Side-chain replacements in a minibinder against a Vgr OB-fold domain

The site posed a mixed chemical problem: it was built almost entirely of loops, with nonpolar side chains scattered among charged groups and backbone amides. A binder had to cover the greasy patches while leaving the polar groups with partners. The target was a Gp5/Type VI secretion system Vgr protein OB-fold domain-containing protein from Betaproteobacteria.

Target sequence: MDYGLMPGRYPAIVRSYNQARRTCRVEIPGLTDGADVLPEAEIEYPIGDKSRAGANTTEIEMLAGDTVWVAFLAGDPRYPIITGYRNPQAGNSADWRRWHHPNMELLADGTMRLAVGPSEIVLTPDGIAIRGPRIDLN

Starting 66-residue helical minibinder: DKEMKRKVKKAMKKLVKKYAAEDDDDDDSEEARRRRVTARARIKVIIQMHAKYGDDVNDYLDELLQ

All structures, and all verdicts on whether binding rose, fell or held, were computed rather than measured. Each mutant was made from and compared with the incumbent, the best design so far.

1. Once I47H, Q48M, H50F and D55E were made, the predicted interaction was severely undermined. On binder helix 2, I47 had rested against target L31, P39 and P77; histidine bonded to the P77 backbone but put a polar ring in a nonpolar patch. F50 lost the hydrogen bond to the target R78 backbone, M48 left target A35, and E55 only grazed target Y79. Any of these could have contributed.

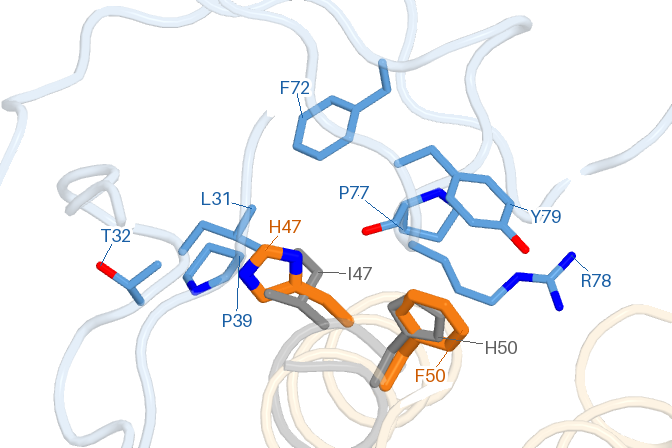
I47H and H50F near target L31, P39, P77, R78 and Y79, with old side chains gray, new ones orange and target residues blue. These views use one predicted model apiece and draw its polar contacts as dashes; the discussion ignores those that don't recur across predictions.

2. Here K44E, I47W, Q48F and D62F sharply lowered predicted binding. No reliable complex emerged, so the new contacts were unknown. Tryptophan may have overfilled the space at binder position 47, and phenylalanine could not reproduce the salt bridge from D62, on helix 3, to target R78.

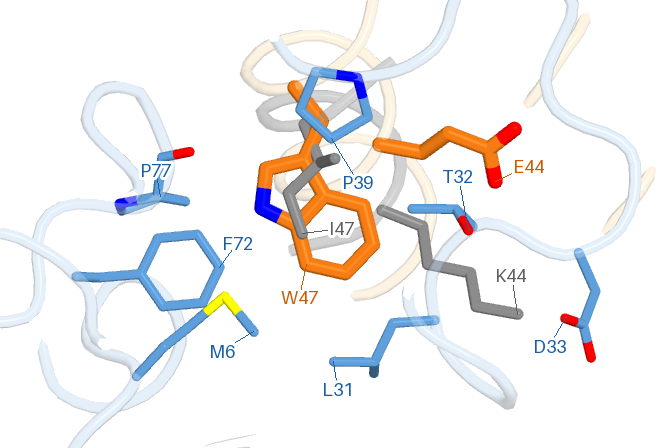
I47W and K44E near target L31, T32, D33, P39 and P77.

3. After I47L and Q48Y, the modelled affinity was about the same. L47 kept target L31 and P39 and exchanged P77 for F72, suggesting that a similar aliphatic group could fit. Y48 hydrogen-bonded to target D36, while binder K52 lost its salt bridge to that residue. The starting design remained the incumbent.

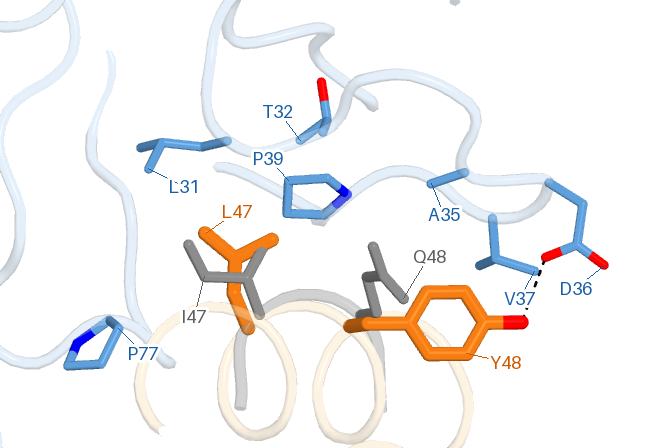
I47L and Q48Y near target L31, A35, D36, P39 and P77.

4. Our calculations indicated that K44Y and N58Q strongly disfavored complex formation. On helix 2, Y44 traded a backbone hydrogen bond at target G30 for one at D33. On helix 3, N58 had bonded to both target R78 and Y79, whereas the longer glutamine held only R78, perhaps because bridging the pair required the shorter reach.

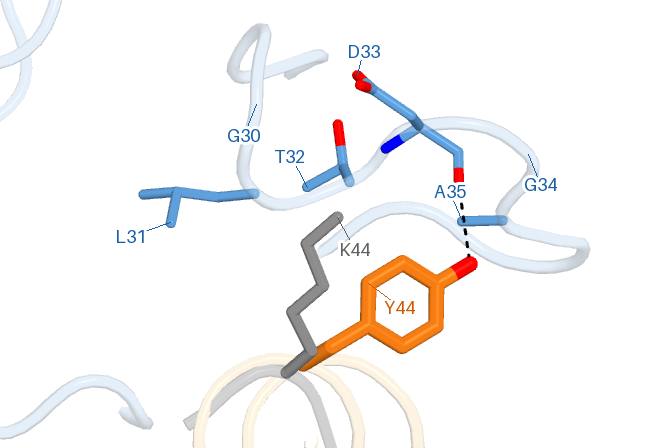
K44Y beside the target loop from G30 to A35.

5. Once K52V and N58D were made, the computed interaction was weakened. V52, on helix 2, still touched target V37 but had no charge to pair with D36. Binder D58 formed a salt bridge with target R78 and let go of Y79. The new ion pair apparently did not repay the losses.

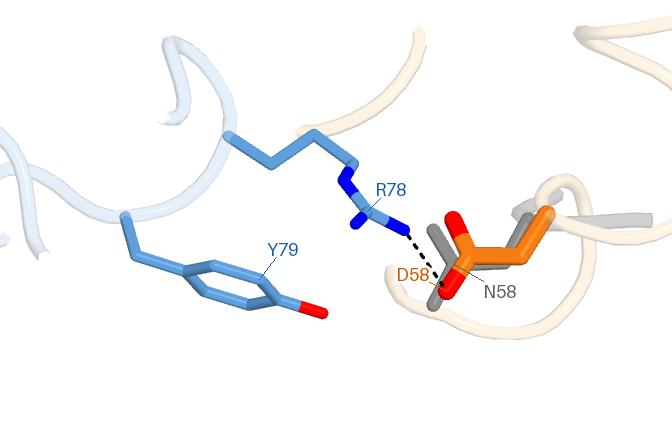
N58D beside target R78 and Y79.

6. Here H50Y, A51F, K52E and N58V greatly lowered predicted binding, leaving no dependable pose. Binder A51 had nestled against target V37, L38 and P39, with its backbone bonded to R25 on a target strand, so phenylalanine probably lacked room. E52 would also have faced the like charge of target D36, and V58 offered no hydrogen-bonding side chain.

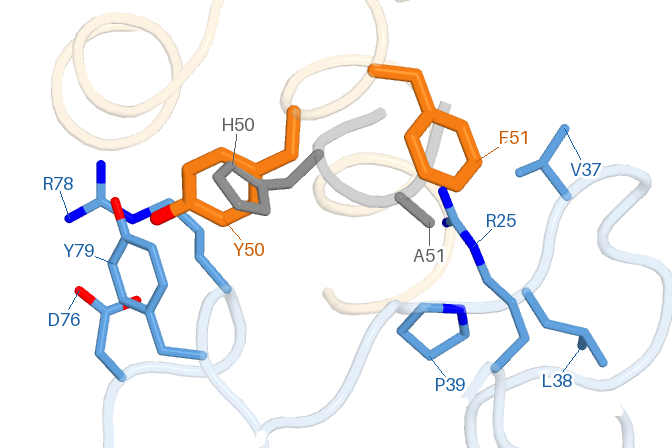
A51F and H50Y laid onto the incumbent's pose, near target R25, V37, P39, R78 and Y79.

7. After I43L, A51M, L61D and D62Q, the expected affinity was far lower, and the binder could not be placed with confidence. Crowding at position 51 was again plausible. The helix 3 replacements also removed a leucine that had leaned on target R78 and the aspartate that had paired with its charge.

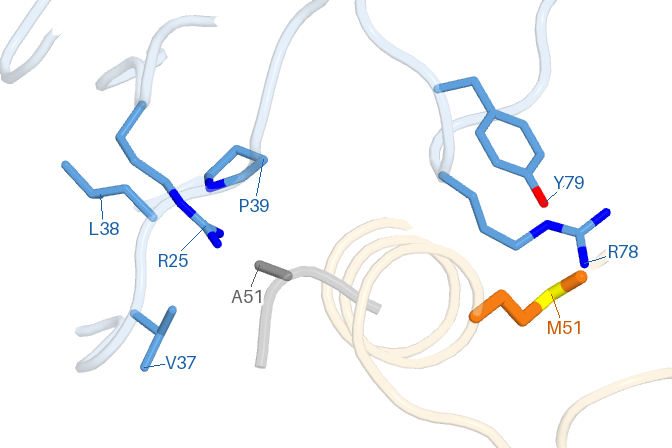
A51M laid onto the incumbent's pose, near target R25, V37, L38 and P39.

8. Our calculations indicated that I43F, I46V, H50F and K52T heavily disfavored the complex. F43 and V46 added contacts with target G4 and Y3, respectively, but T52 gave up the salt bridge to target D36. As in mutant 1, F50 lay against target R78 and Y79 without histidine's hydrogen bond, and position 55 lost its bond to Y79. Extra packing seemed a poor substitute for these polar links.

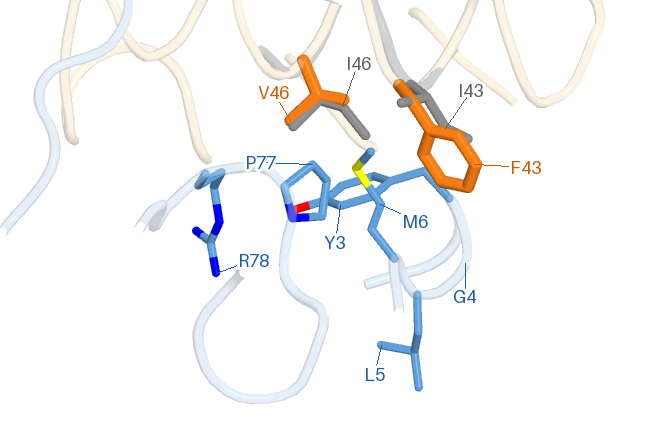
I43F and I46V near target Y3, G4, M6, P77 and R78.

9. Once I47V and D55I were made, the predicted interaction was undermined. V47 kept the same target neighbors, but I55, on helix 3, lost hold of target Y79. Binder H50 also lost its bond to the target R78 backbone. These losses may have outweighed a new salt bridge from binder D56 to R78.

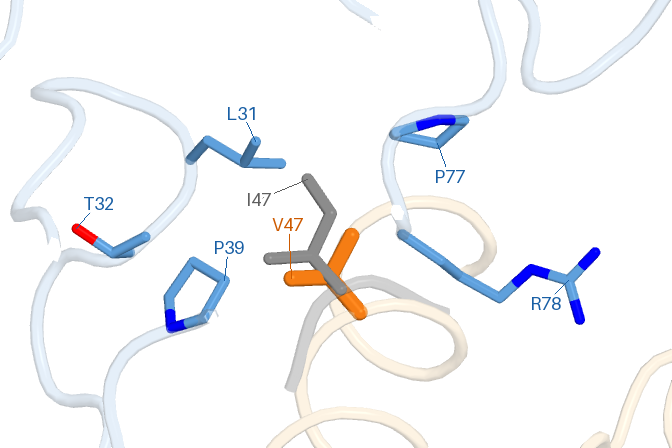
I47V near target L31, P39 and P77.

10. Here A39R and R42M raised predicted binding. Neither helix 2 position had made a lasting target contact, and M42 still made none. The long R39 side chain, however, reached the backbone of target L5. That hydrogen bond plausibly helped by extending the interface, although neither replacement was tested alone. Both were carried forward in the new incumbent.

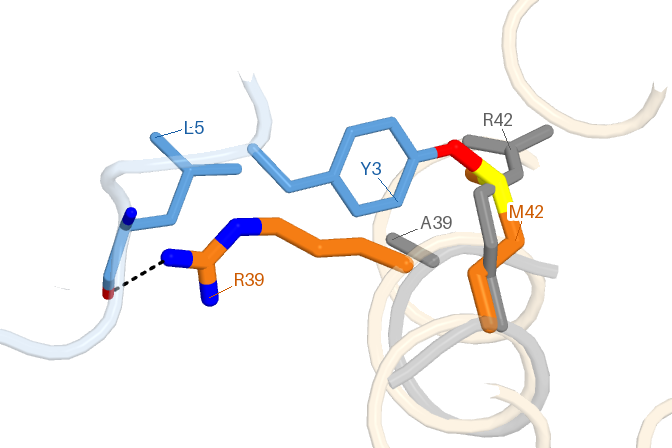
A39R and R42M near target Y3 and L5.

11. After A11K, D27G, V57A and Y60E, the modelled affinity was higher. These positions, spread over helix 1, a loop and helix 3, had no stable target contact before or after. Elsewhere, binder M42 settled against target L5, and the salt bridge from binder D62 to target R78, seen at the start, registered again. The effect was presumably indirect, and all four replacements entered the incumbent.

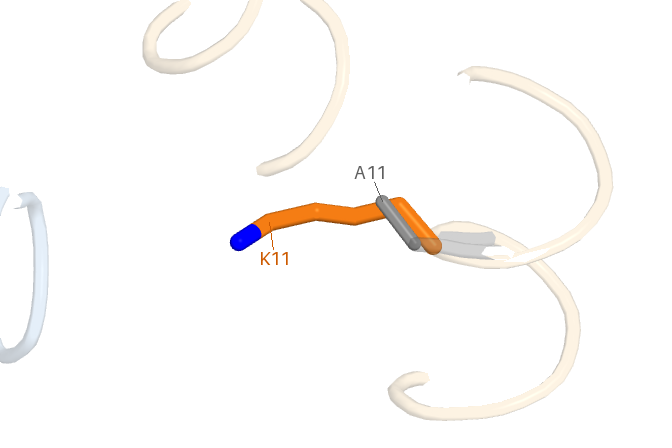
A11K, with no target residue close enough to draw.

12. Our calculations indicated that I46L, Q48R, H50V and L65I strongly disfavored complex formation. No trustworthy pose was available to explain why. Valine could not have supplied the H50 hydrogen bond, and altered branching may have disturbed the fit of position 46 against target P77 and R78, or of position 65 against target L5.

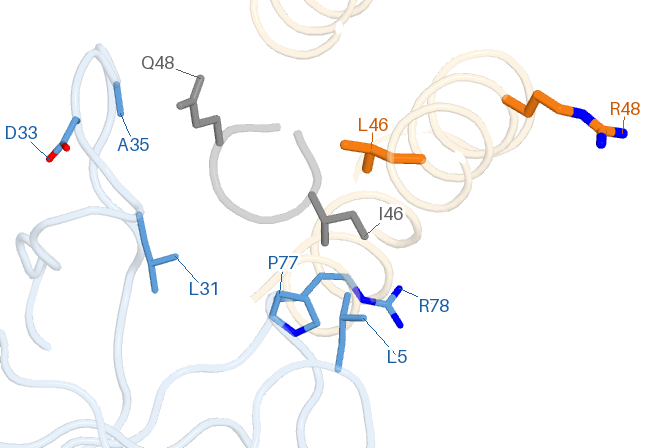
Q48R and I46L laid onto the incumbent's pose, near target D33, A35, P77 and R78.

13. Once A51N and D55A were made, the computed interaction was much weaker. N51 still touched target V37, L38 and P39 but lost the backbone bond to R25, while A55 could not bond to target Y79. Binder I47, Q48 and K52 each shed packing too, as though the larger residue had wedged helix 2 away.

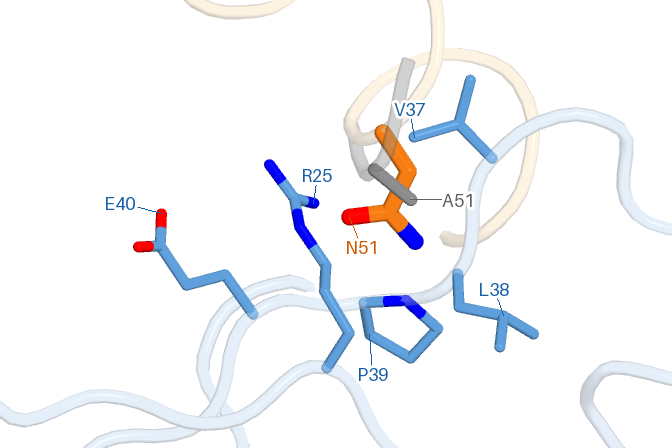
A51N near target R25, V37, L38 and P39.

14. Here Y19H and D24A steeply lowered predicted binding. Neither position, in helix 1 and a loop respectively, held the target in either design. Yet binder M42 left target L5, and binder K44 lost its bond to target G30. The contacts did not explain so large a drop; a disturbed binder fold was one possibility.

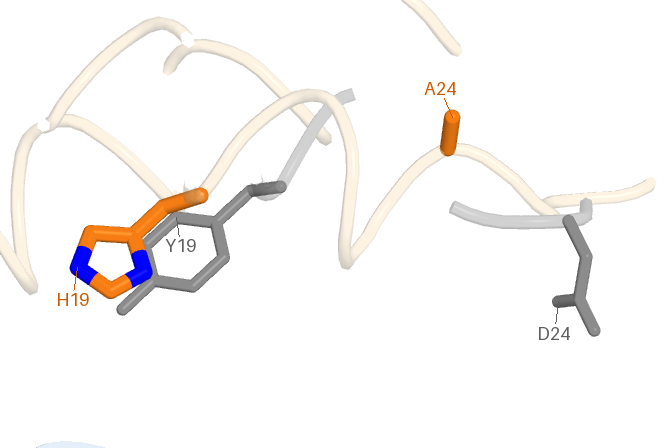
Y19H and D24A, with the old binder laid onto the new pose and no target residue close enough to draw.

15. After K5R and D28S, the expected affinity was essentially unchanged. These helix 1 and loop positions made no persistent target contact, and the interface stayed as it was. Neither replacement was kept.

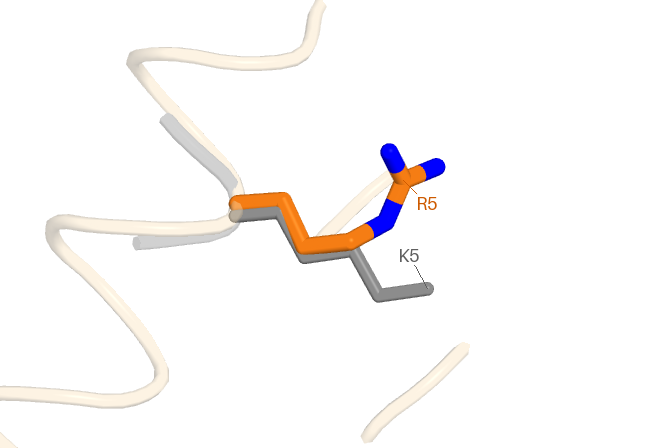
K5R, with no target residue within drawing range.

16. Our calculations indicated that A51E, K52R, D55L and D62E greatly disfavored the complex, and no credible pose was found. R52 and E62 preserved their charges. Suspicion therefore fell more on E51, large and charged where alanine had fitted closely, and on L55, unable to hydrogen-bond to target Y79.

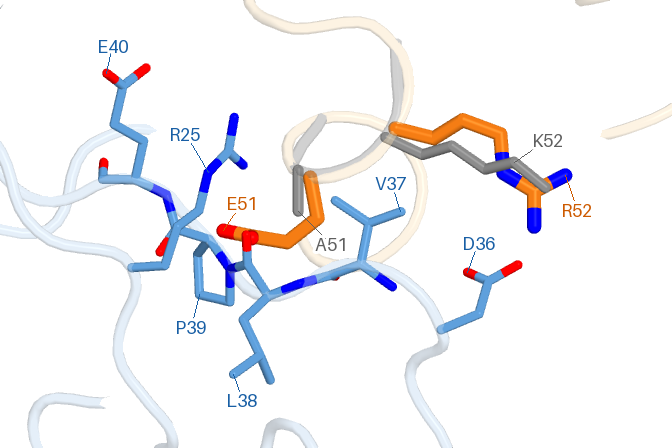
A51E and K52R laid onto the incumbent's pose, near target R25, D36, V37 and P39.

The best design overall was mutant 11, which carried A11K, D27G, A39R, R42M, V57A and Y60E. It was predicted to bind better than the starting design, with a confidently modelled interface.

Final sequence: DKEMKRKVKKKMKKLVKKYAAEDDDDGDSEEARRRRVTRRAMIKVIIQMHAKYGDDANDELDELLQ

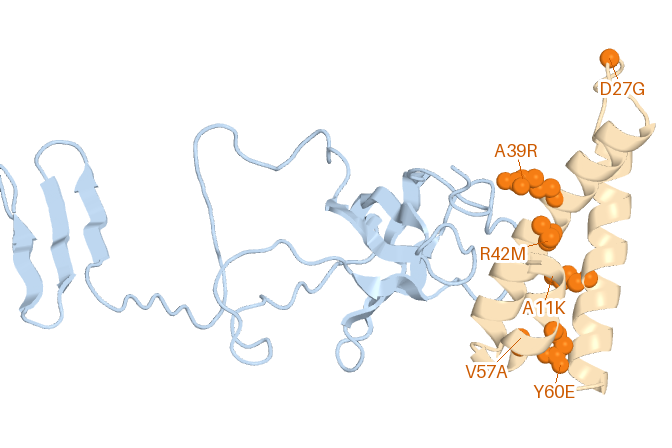
The final complex, with the target pale blue, the binder pale orange and side chains that differ from the start as orange spheres.

The predictions favored a binder with medium-sized aliphatic side chains along helix 2: I43 against target L5 and M6, I46 against target P77 and R78, and I47, or perhaps leucine, against target L31 and P39. They favored a small alanine at 51, close enough for its backbone to bond to target R25. R39 and M42 extended this face to target L5.

Around that core, the favored design gave the loops polar partners: K44 for the target G30 backbone, K52 for target D36, and H50, D55, N58 and D62 for target R78 and Y79. The predictions argued against enlarging position 51, putting a ring at 47 or stripping those polar links, although each warning came from combined replacements. Positions away from the interface also deserved care, since changing them could move predicted binding in either direction.